A tryptophan on a helix is the most distinctive residue of this site on an acylphosphatase from the Terrabacteria group. It offers a broad aromatic face and a ring NH, with glycine-rich loops and several charged side chains nearby. Our binder is a helical miniprotein of 93 residues. Nothing here has been measured: every structure and every outcome is a computed prediction.

The target sequence: MAREGGEHVRLTAWVRGRVQGVGFRWWTRARALELGLVGWARNTDDGRVEVVAEGEREACVKLLELLRGCDTPGRVVGVVERWSEPRGSLGGFMER

The starting binder: SIKKKVKKAKKLLKELKELLDKRGEGKIGKEISDLMNKVVKNYPEKADSVIAMLKVLIRIAKNIKDPKKLLAYIKDAKKSFKEFVEDVKKDNQ

This is the structural model for those sequences.
Amino acid sequence: MAREGGEHVRLTAWVRGRVQGVGFRWWTRARALELGLVGWARNTDDGRVEVVAEGEREACVKLLELLRGCDTPGRVVGVVERWSEPRGSLGGFMER
Amino acid sequence: SIKKKVKKAKKLLKELKELLDKRGEGKIGKEISDLMNKVVKNYPEKADSVIAMLKVLIRIAKNIKDPKKLLAYIKDAKKSFKEFVEDVKKDNQ
Repeated sequence: MAREGGEHVRLTAWVRGRVQGVGFRWWTRARALELGLVGWARNTDDGRVEVVAEGEREACVKLLELLRGCDTPGRVVGVVERWSEPRGSLGGFMER
Repeated sequence: SIKKKVKKAKKLLKELKELLDKRGEGKIGKEISDLMNKVVKNYPEKADSVIAMLKVLIRIAKNIKDPKKLLAYIKDAKKSFKEFVEDVKKDNQ
């Protein structure tokens, strides 16, 4: 059975480390837009960054790899991810 | 070292300014360069973050061929960079 490539999903990632006040949200948005993803990157009160991305599964997987990589601003210590159905109603990728 | 990171950041700022000058957007290029030079001068430990941001900005700007889309992208990036500067100030107080 052929499966539809580019399954549309939602990635939610909570990024821990020195990730606030270092340009991380802007960087994440820039990388997400290159991948054709919509969503947001938001500072949370506990010092993490919440990243929500909707789009093709492979693009979301690539974004997750970039968040865990060594090219981010600041320093990522850990990323916890959750996958879910897309919610829709998103037109771009925002910093919050 | 921090000094090497600052030098790298300044090199990337020169590259960005030259790129934007060639694309007819030298004024905004200078504004972004001035913002980021202030960051590396006053907060040299943030140079690695500036480097990471500039590498992405330069790559994306090179890939945008439409002058109107380039201008819109650079204006949006400048706004985000202004917010980054304010965040850096708050984090270091």

That tryptophan is the target's W26. At the start, the binder's helix 3 runs past it, from the target's V22 and P73 loops to A30 and E34, while helix 4 meets W26, R29 and E95. Edits always name binder residues, and each trial is compared with the incumbent, the best design so far.

Should we expect S49M/R59E/E83K to leave binding intact, or change it? The prediction is a change much for the worse, with no reliable docking, and the starting design stays. On helix 3, S49 hydrogen-bonds to the target's backbone at V22 and G74, which a methionine side chain cannot do, and R59 forms a salt bridge with the target's E34, which glutamate would turn into repulsion. The lysine on helix 4 might suit the target's E95, but we cannot separate the three edits.

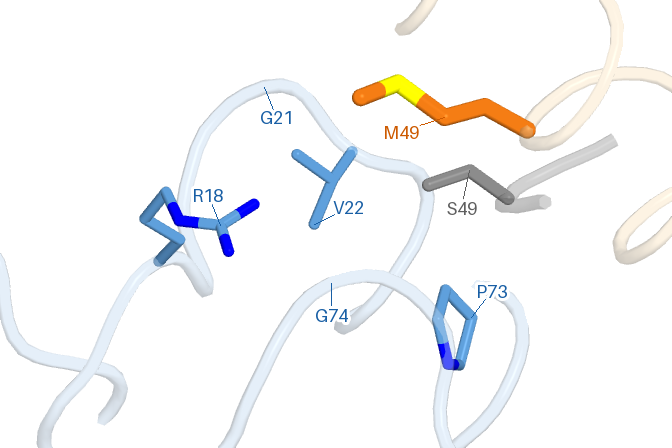
S49M beside the target's R18, V22, P73 and G74, with the old side chain gray, the new one orange and target residues blue. In every panel, a dashed line is a polar contact in that particular model; some don't hold up in repeat predictions, and the text doesn't count them.

How would you rate M53L/Y73F? Beneficial, by prediction, and it becomes the incumbent. On helix 3, leucine keeps methionine's packing on the target's G23 and W26 and adds P73. On helix 4, Y73 only grazed the target's W26 and A30, whereas phenylalanine rests against W26. The binder's D48 loses its salt bridge to the target's R18, and S49 lets go of the target's V22. Closer nonpolar packing plausibly outweighs these losses, though neither edit can take the credit alone.

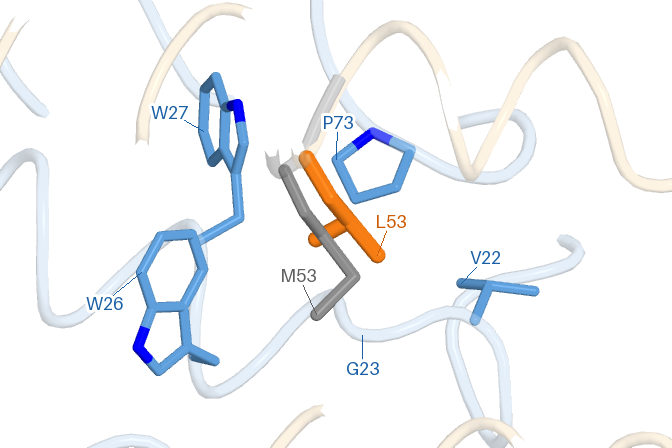
M53L among the target's V22, G23, W26, W27 and P73.

Should the K46A/I60L variant bind worse than the incumbent? Yes, it is predicted to, and it is dropped. Both positions lie on helix 3. Alanine removes a lysine that sat near the target's like-charged R18, and leucine touches the target's A30 and E34 just as isoleucine did. These contacts do not explain the loss.

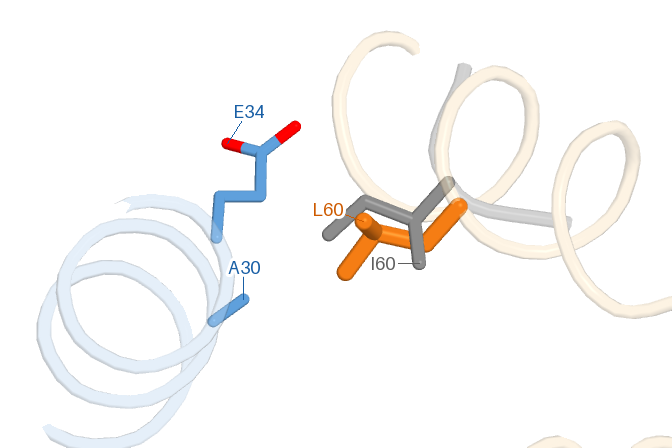
I60L next to the target's A30 and E34.

Does I28V/F73H preserve binding or alter it? Modelled binding becomes far worse, with no convincing complex, so the incumbent stands. The binder's I28, on helix 2, has no lasting contact with the target, while F73 lies against the target's W26. A smaller, more polar histidine may serve that spot poorly, but the valine could also disturb the binder's own packing.

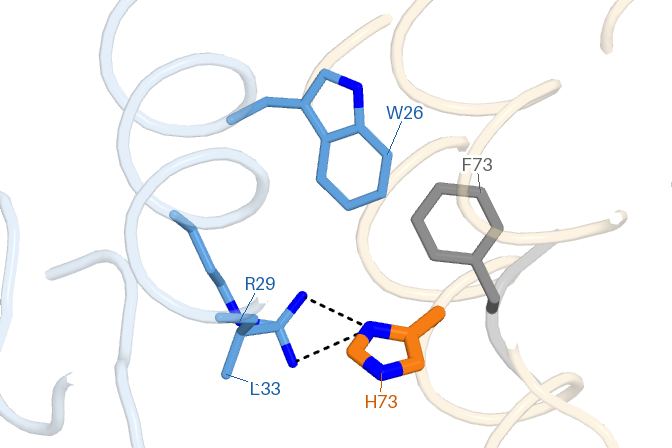
F73H near the target's W26, R29 and L33.

What rating does I51A deserve? Most likely neutral: predicted binding is about the same, and we keep isoleucine. Although this position is on helix 3, neither side chain makes steady contact with the target, which probably explains why trimming it matters so little.

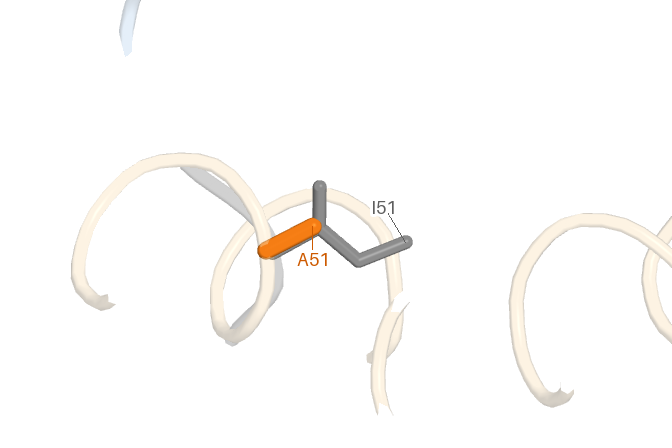
I51A, with no target residue close enough to be drawn.

Would E83L bind less well than the incumbent? Yes, in the prediction, so it is set aside. On helix 4, E83 sits near the target's E95, and leucine removes that pairing of like charges without making any steady contact of its own. The contacts leave the decline unexplained, but notice that removing an apparent repulsion does not guarantee a gain.

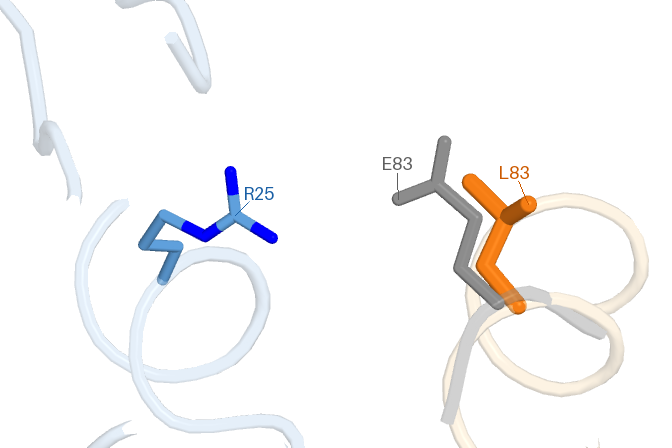
E83L beside the target's R25.

Will binding survive A52E/D76H/S80D unchanged? No, it is predicted to be far worse, with no dependable pose, and none of the edits is kept. A52 on helix 3 packs against the target's P73, a nonpolar spot for a glutamate to occupy. On helix 4, histidine replaces the acid that pairs with the target's R29, and aspartate replaces a serine that hydrogen-bonds to the target's E95. Any of these could contribute.

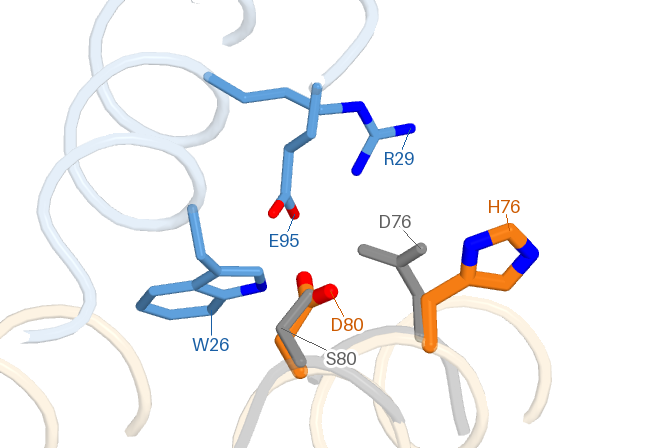
D76H and S80D near the target's W26, R29 and E95, with the variant laid onto the incumbent's pose.

How does S80E rate as a modification? Roughly neutral in the models, and serine stays. The glutamate on helix 4 gives up the hydrogen bond to the target's E95 and brings a like charge close to it, yet it packs on both E95 and the target's W26. Perhaps its longer side chain recovers in packing what it loses in polar pairing.

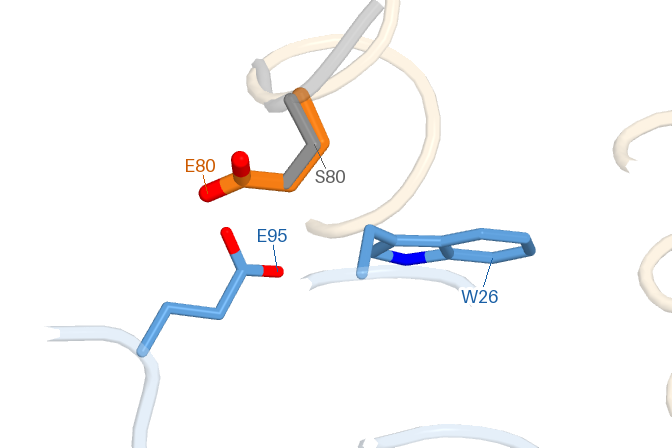
S80E alongside the target's W26 and E95.

Is A52D/L57I/D87Q likely to bind worse than the incumbent? Yes, far worse by prediction, with no credible placement on the target, so we discard it. In the incumbent, A52 touches the target's P73, L57 on helix 3 touches W26, and D87 on helix 4 touches G21. An acid at binder position 52 again accompanies a large loss, which suggests a poor match to the proline, though altered branching beside W26 or the glutamine could also be responsible.

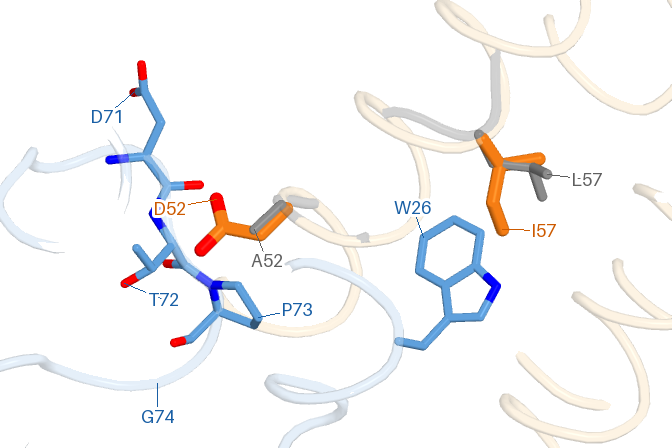
A52D and L57I near the target's W26, D71, T72, P73 and G74, with the variant laid onto the incumbent's pose.

Should V56K/D87A leave binding as it is, or shift it? The computed shift is sharply downward, no trustworthy pose emerges, and the incumbent remains. V56 on helix 3 nestles against the target's W26, W27 and R31. Lysine would put a long, positive side chain between aromatic rings and an arginine. That makes it the likelier culprit, although the alanine also trims a side chain that touches the target's G21.

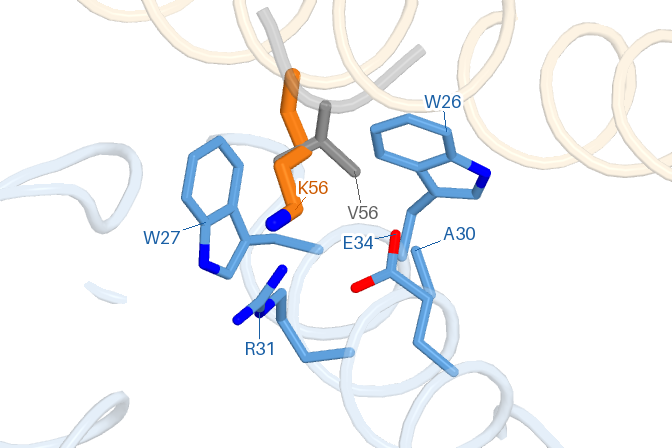
V56K among the target's W26, W27, A30, R31 and E34.

How would you judge F73L? Harmful, according to the prediction, so phenylalanine is retained. Leucine on helix 4 no longer packs on the target's W26 and only brushes R29 and L33. The binder's D48 regains its salt bridge to the target's R18, but I60 loses touch with the target's A30 and E34. Being hydrophobic seems insufficient here, and the reach of the phenyl ring may be what helps.

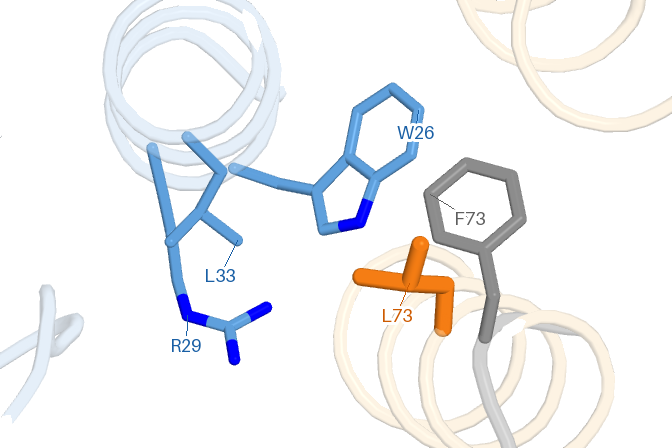
F73L near the target's W26, R29 and L33.

Should A77S bind worse than the incumbent? No, it is predicted to bind better, and it becomes the incumbent. Alanine on helix 4 already packs on the target's W26, and serine keeps that contact while adding a hydrogen bond to the same residue. Since this edit comes alone, the gain belongs to it. Presumably the small hydroxyl gives the tryptophan's ring NH a partner without crowding it.

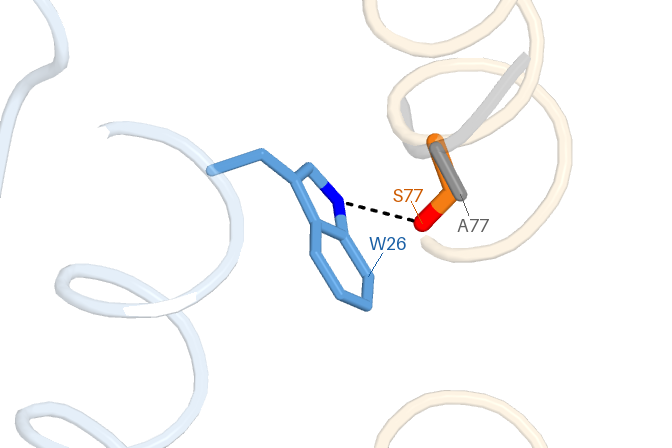
A77S beside the target's W26.

Do you expect L53F/V56I to maintain binding or change it? Predicted binding is much worse, without a reliable docked structure, and both edits are dropped. These helix 3 residues each press on the target's W26, with L53 also meeting G23 and P73, and V56 meeting W27 and R31. Both replacements are larger, so overfilling is a reasonable inference, though we cannot apportion it.

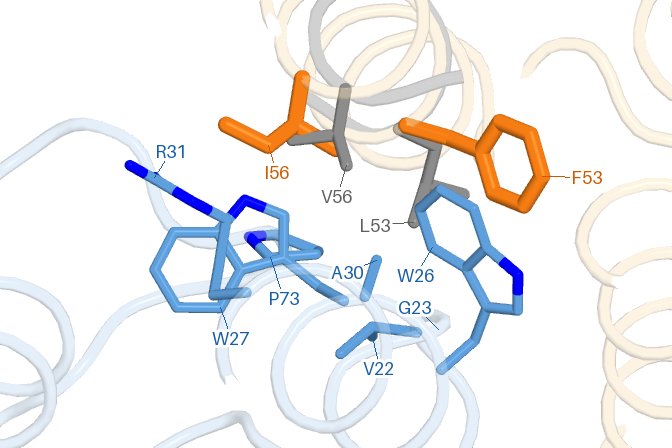
V56I and L53F among the target's V22, G23, W26, W27, A30, R31 and P73.

What is your rating of S49N/I60V/D76E? Beneficial in the prediction, and all three edits enter the incumbent. Serine hydrogen-bonds to the target's backbone at G74, while asparagine reaches both G74 and V22 and still packs on P73. Further along helix 3, valine keeps contact with the target's E34 but gives up A30. On helix 4, glutamate preserves the salt bridge to the target's R29 and, unlike aspartate, is not close to E95. Better polar pairing may explain the gain, but no edit is isolated.

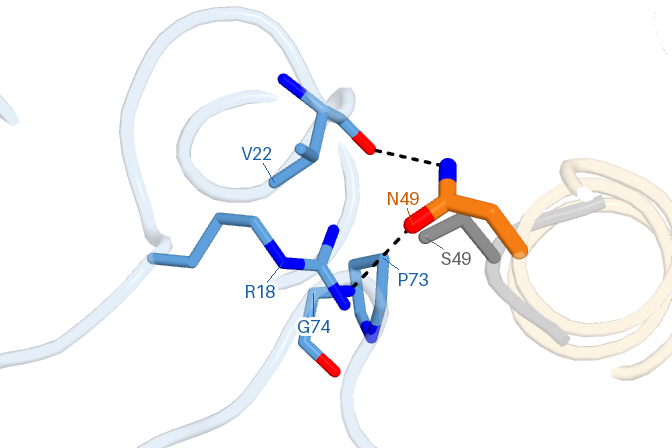
S49N near the target's R18, V22, P73 and G74.

Would N49Y be a weaker binder than the incumbent? No, it is predicted to be about the same, and asparagine stays. Tyrosine trades the backbone hydrogen bonds for packing across the target's V22, P73 and G74, and the binder's K46 no longer sits near the target's R18. This part of helix 3 apparently has room for a large ring, and those hydrogen bonds seem replaceable.

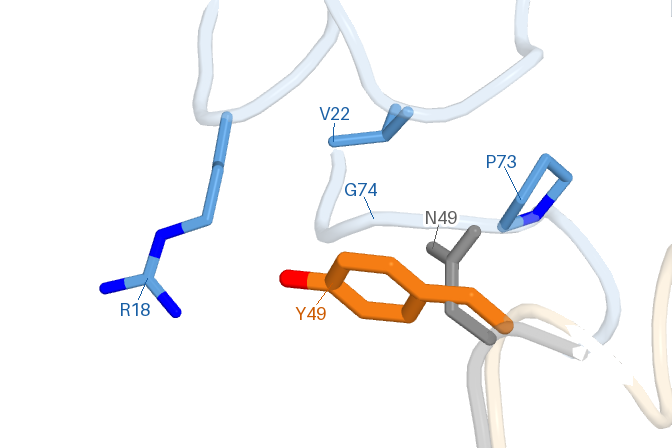
N49Y near the target's R18, V22, P73 and G74.

Does L53Y/L57Y/V60L leave binding intact, or change it? It changes it greatly for the worse in the models, which settle on no convincing pose, so nothing is carried forward. Both original leucines pack on the target's W26, and V60 touches the target's E34. All three edits add bulk along helix 3, and two tyrosines beside the tryptophan may well prevent close approach.

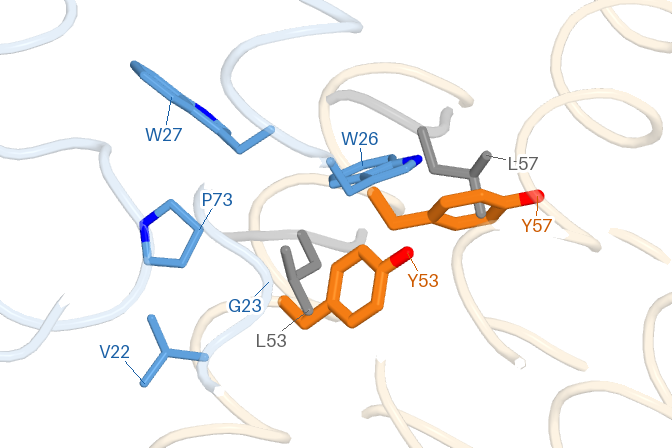
L53Y and L57Y among the target's V22, G23, W26, W27 and P73.

Where would you place L53F/F84A/D87K, from beneficial to harmful? Very harmful, by prediction, and the incumbent holds. Phenylalanine at binder position 53 keeps the target's W26 but loses G23 and P73. On helix 4, alanine gives up F84's packing on the target's V22 and merely grazes G21, while lysine touches V22 where aspartate touched G21. The binder's F81 also leaves the target's W26. Nonpolar packing thins on both helices, probably through more than one edit.

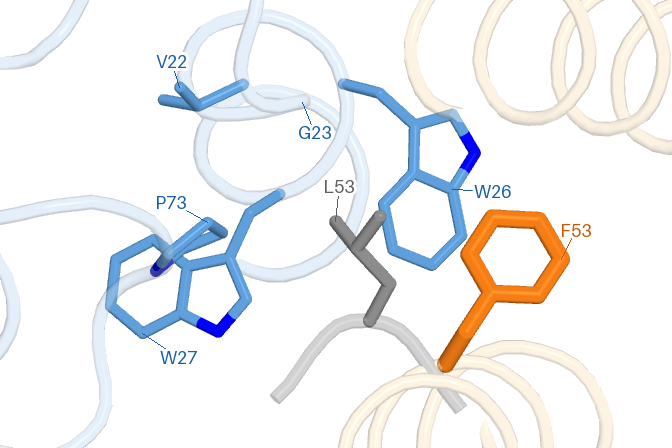
L53F among the target's V22, G23, W26, W27 and P73.

Should we expect weaker binding from L53F/E83P? Yes, much weaker in the prediction, so it is rejected. Again phenylalanine keeps the target's W26 while losing G23 and P73. Proline replaces a glutamate that just skimmed the target's R25, itself only grazes G21 and V22, and may distort helix 4. The binder shifts, gaining contacts with the target's A30, L33 and E34 while its N49 loses hold of the target's V22 and P73. Either edit could drive that movement.

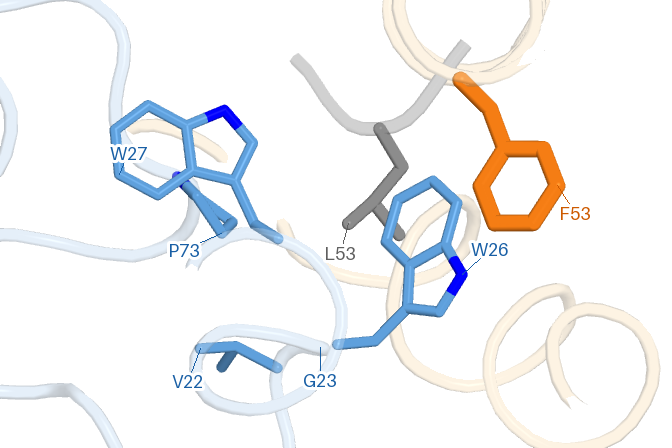
L53F near the target's V22, G23, W26, W27 and P73.

Will L53Y by itself preserve binding or alter it? Computed binding is far worse, with no dependable pose, and leucine stays. Here the loss belongs to one position. Leucine fits among the target's G23, W26 and P73, and tyrosine's rigid ring is probably too bulky for that space. Crowding would also fit the poor showing of every variant with phenylalanine there.

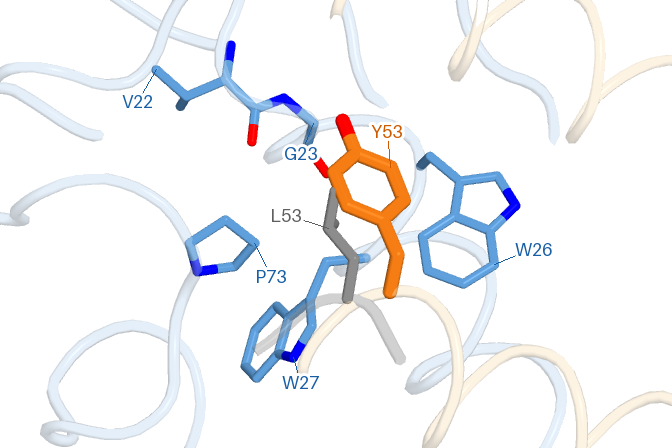
L53Y among the target's V22, G23, W26, W27 and P73.

The best design overall is the incumbent carrying S49N/M53L/I60V/Y73F/D76E/A77S. It is predicted to bind far better than the starting design, and its modelled interface is confident.

Its sequence: SIKKKVKKAKKLLKELKELLDKRGEGKIGKEISDLMNKVVKNYPEKADNVIALLKVLIRVAKNIKDPKKLLAFIKESKKSFKEFVEDVKKDNQ

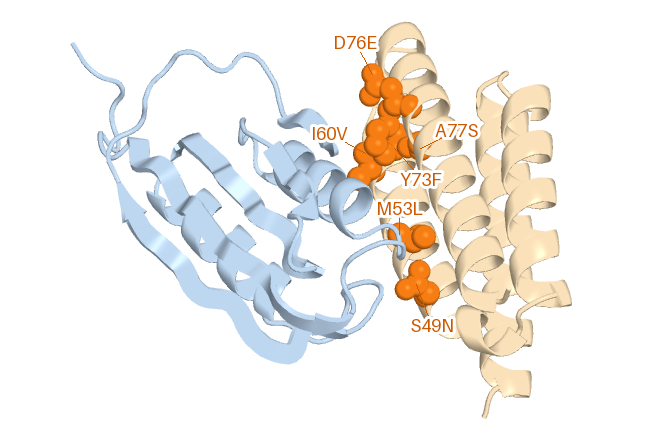
The whole final complex, with the target pale blue, the binder pale orange and the side chains that differ from the start shown as orange spheres.

So what does this target want from a binder? The predictions favor a close, mostly nonpolar fit around its W26, supplied by the binder's L53, V56 and L57 on helix 3 and F81 on helix 4, with a small hydrogen-bonding serine at position 77. They prefer phenylalanine to leucine at binder position 73, although in the final model that ring rests on the target's A30. Against the target's loops, the favored design has a small A52 on P73, an aromatic F84 on V22, and an asparagine at position 49 bonding to the backbone, where tyrosine does about as well. At the edges, it pairs the binder's R59 with the target's E34, and the binder's E76 with the target's R29. Binder position 80 accepts serine or glutamate.

The predictions argue against aromatic bulk at binder position 53, most clearly tyrosine, and against leucine in place of E83. Acids at binder position 52, larger or charged side chains at 56, changes to L57 and proline in helix 4 also look unfavorable, with the caution that each was tried only alongside other edits.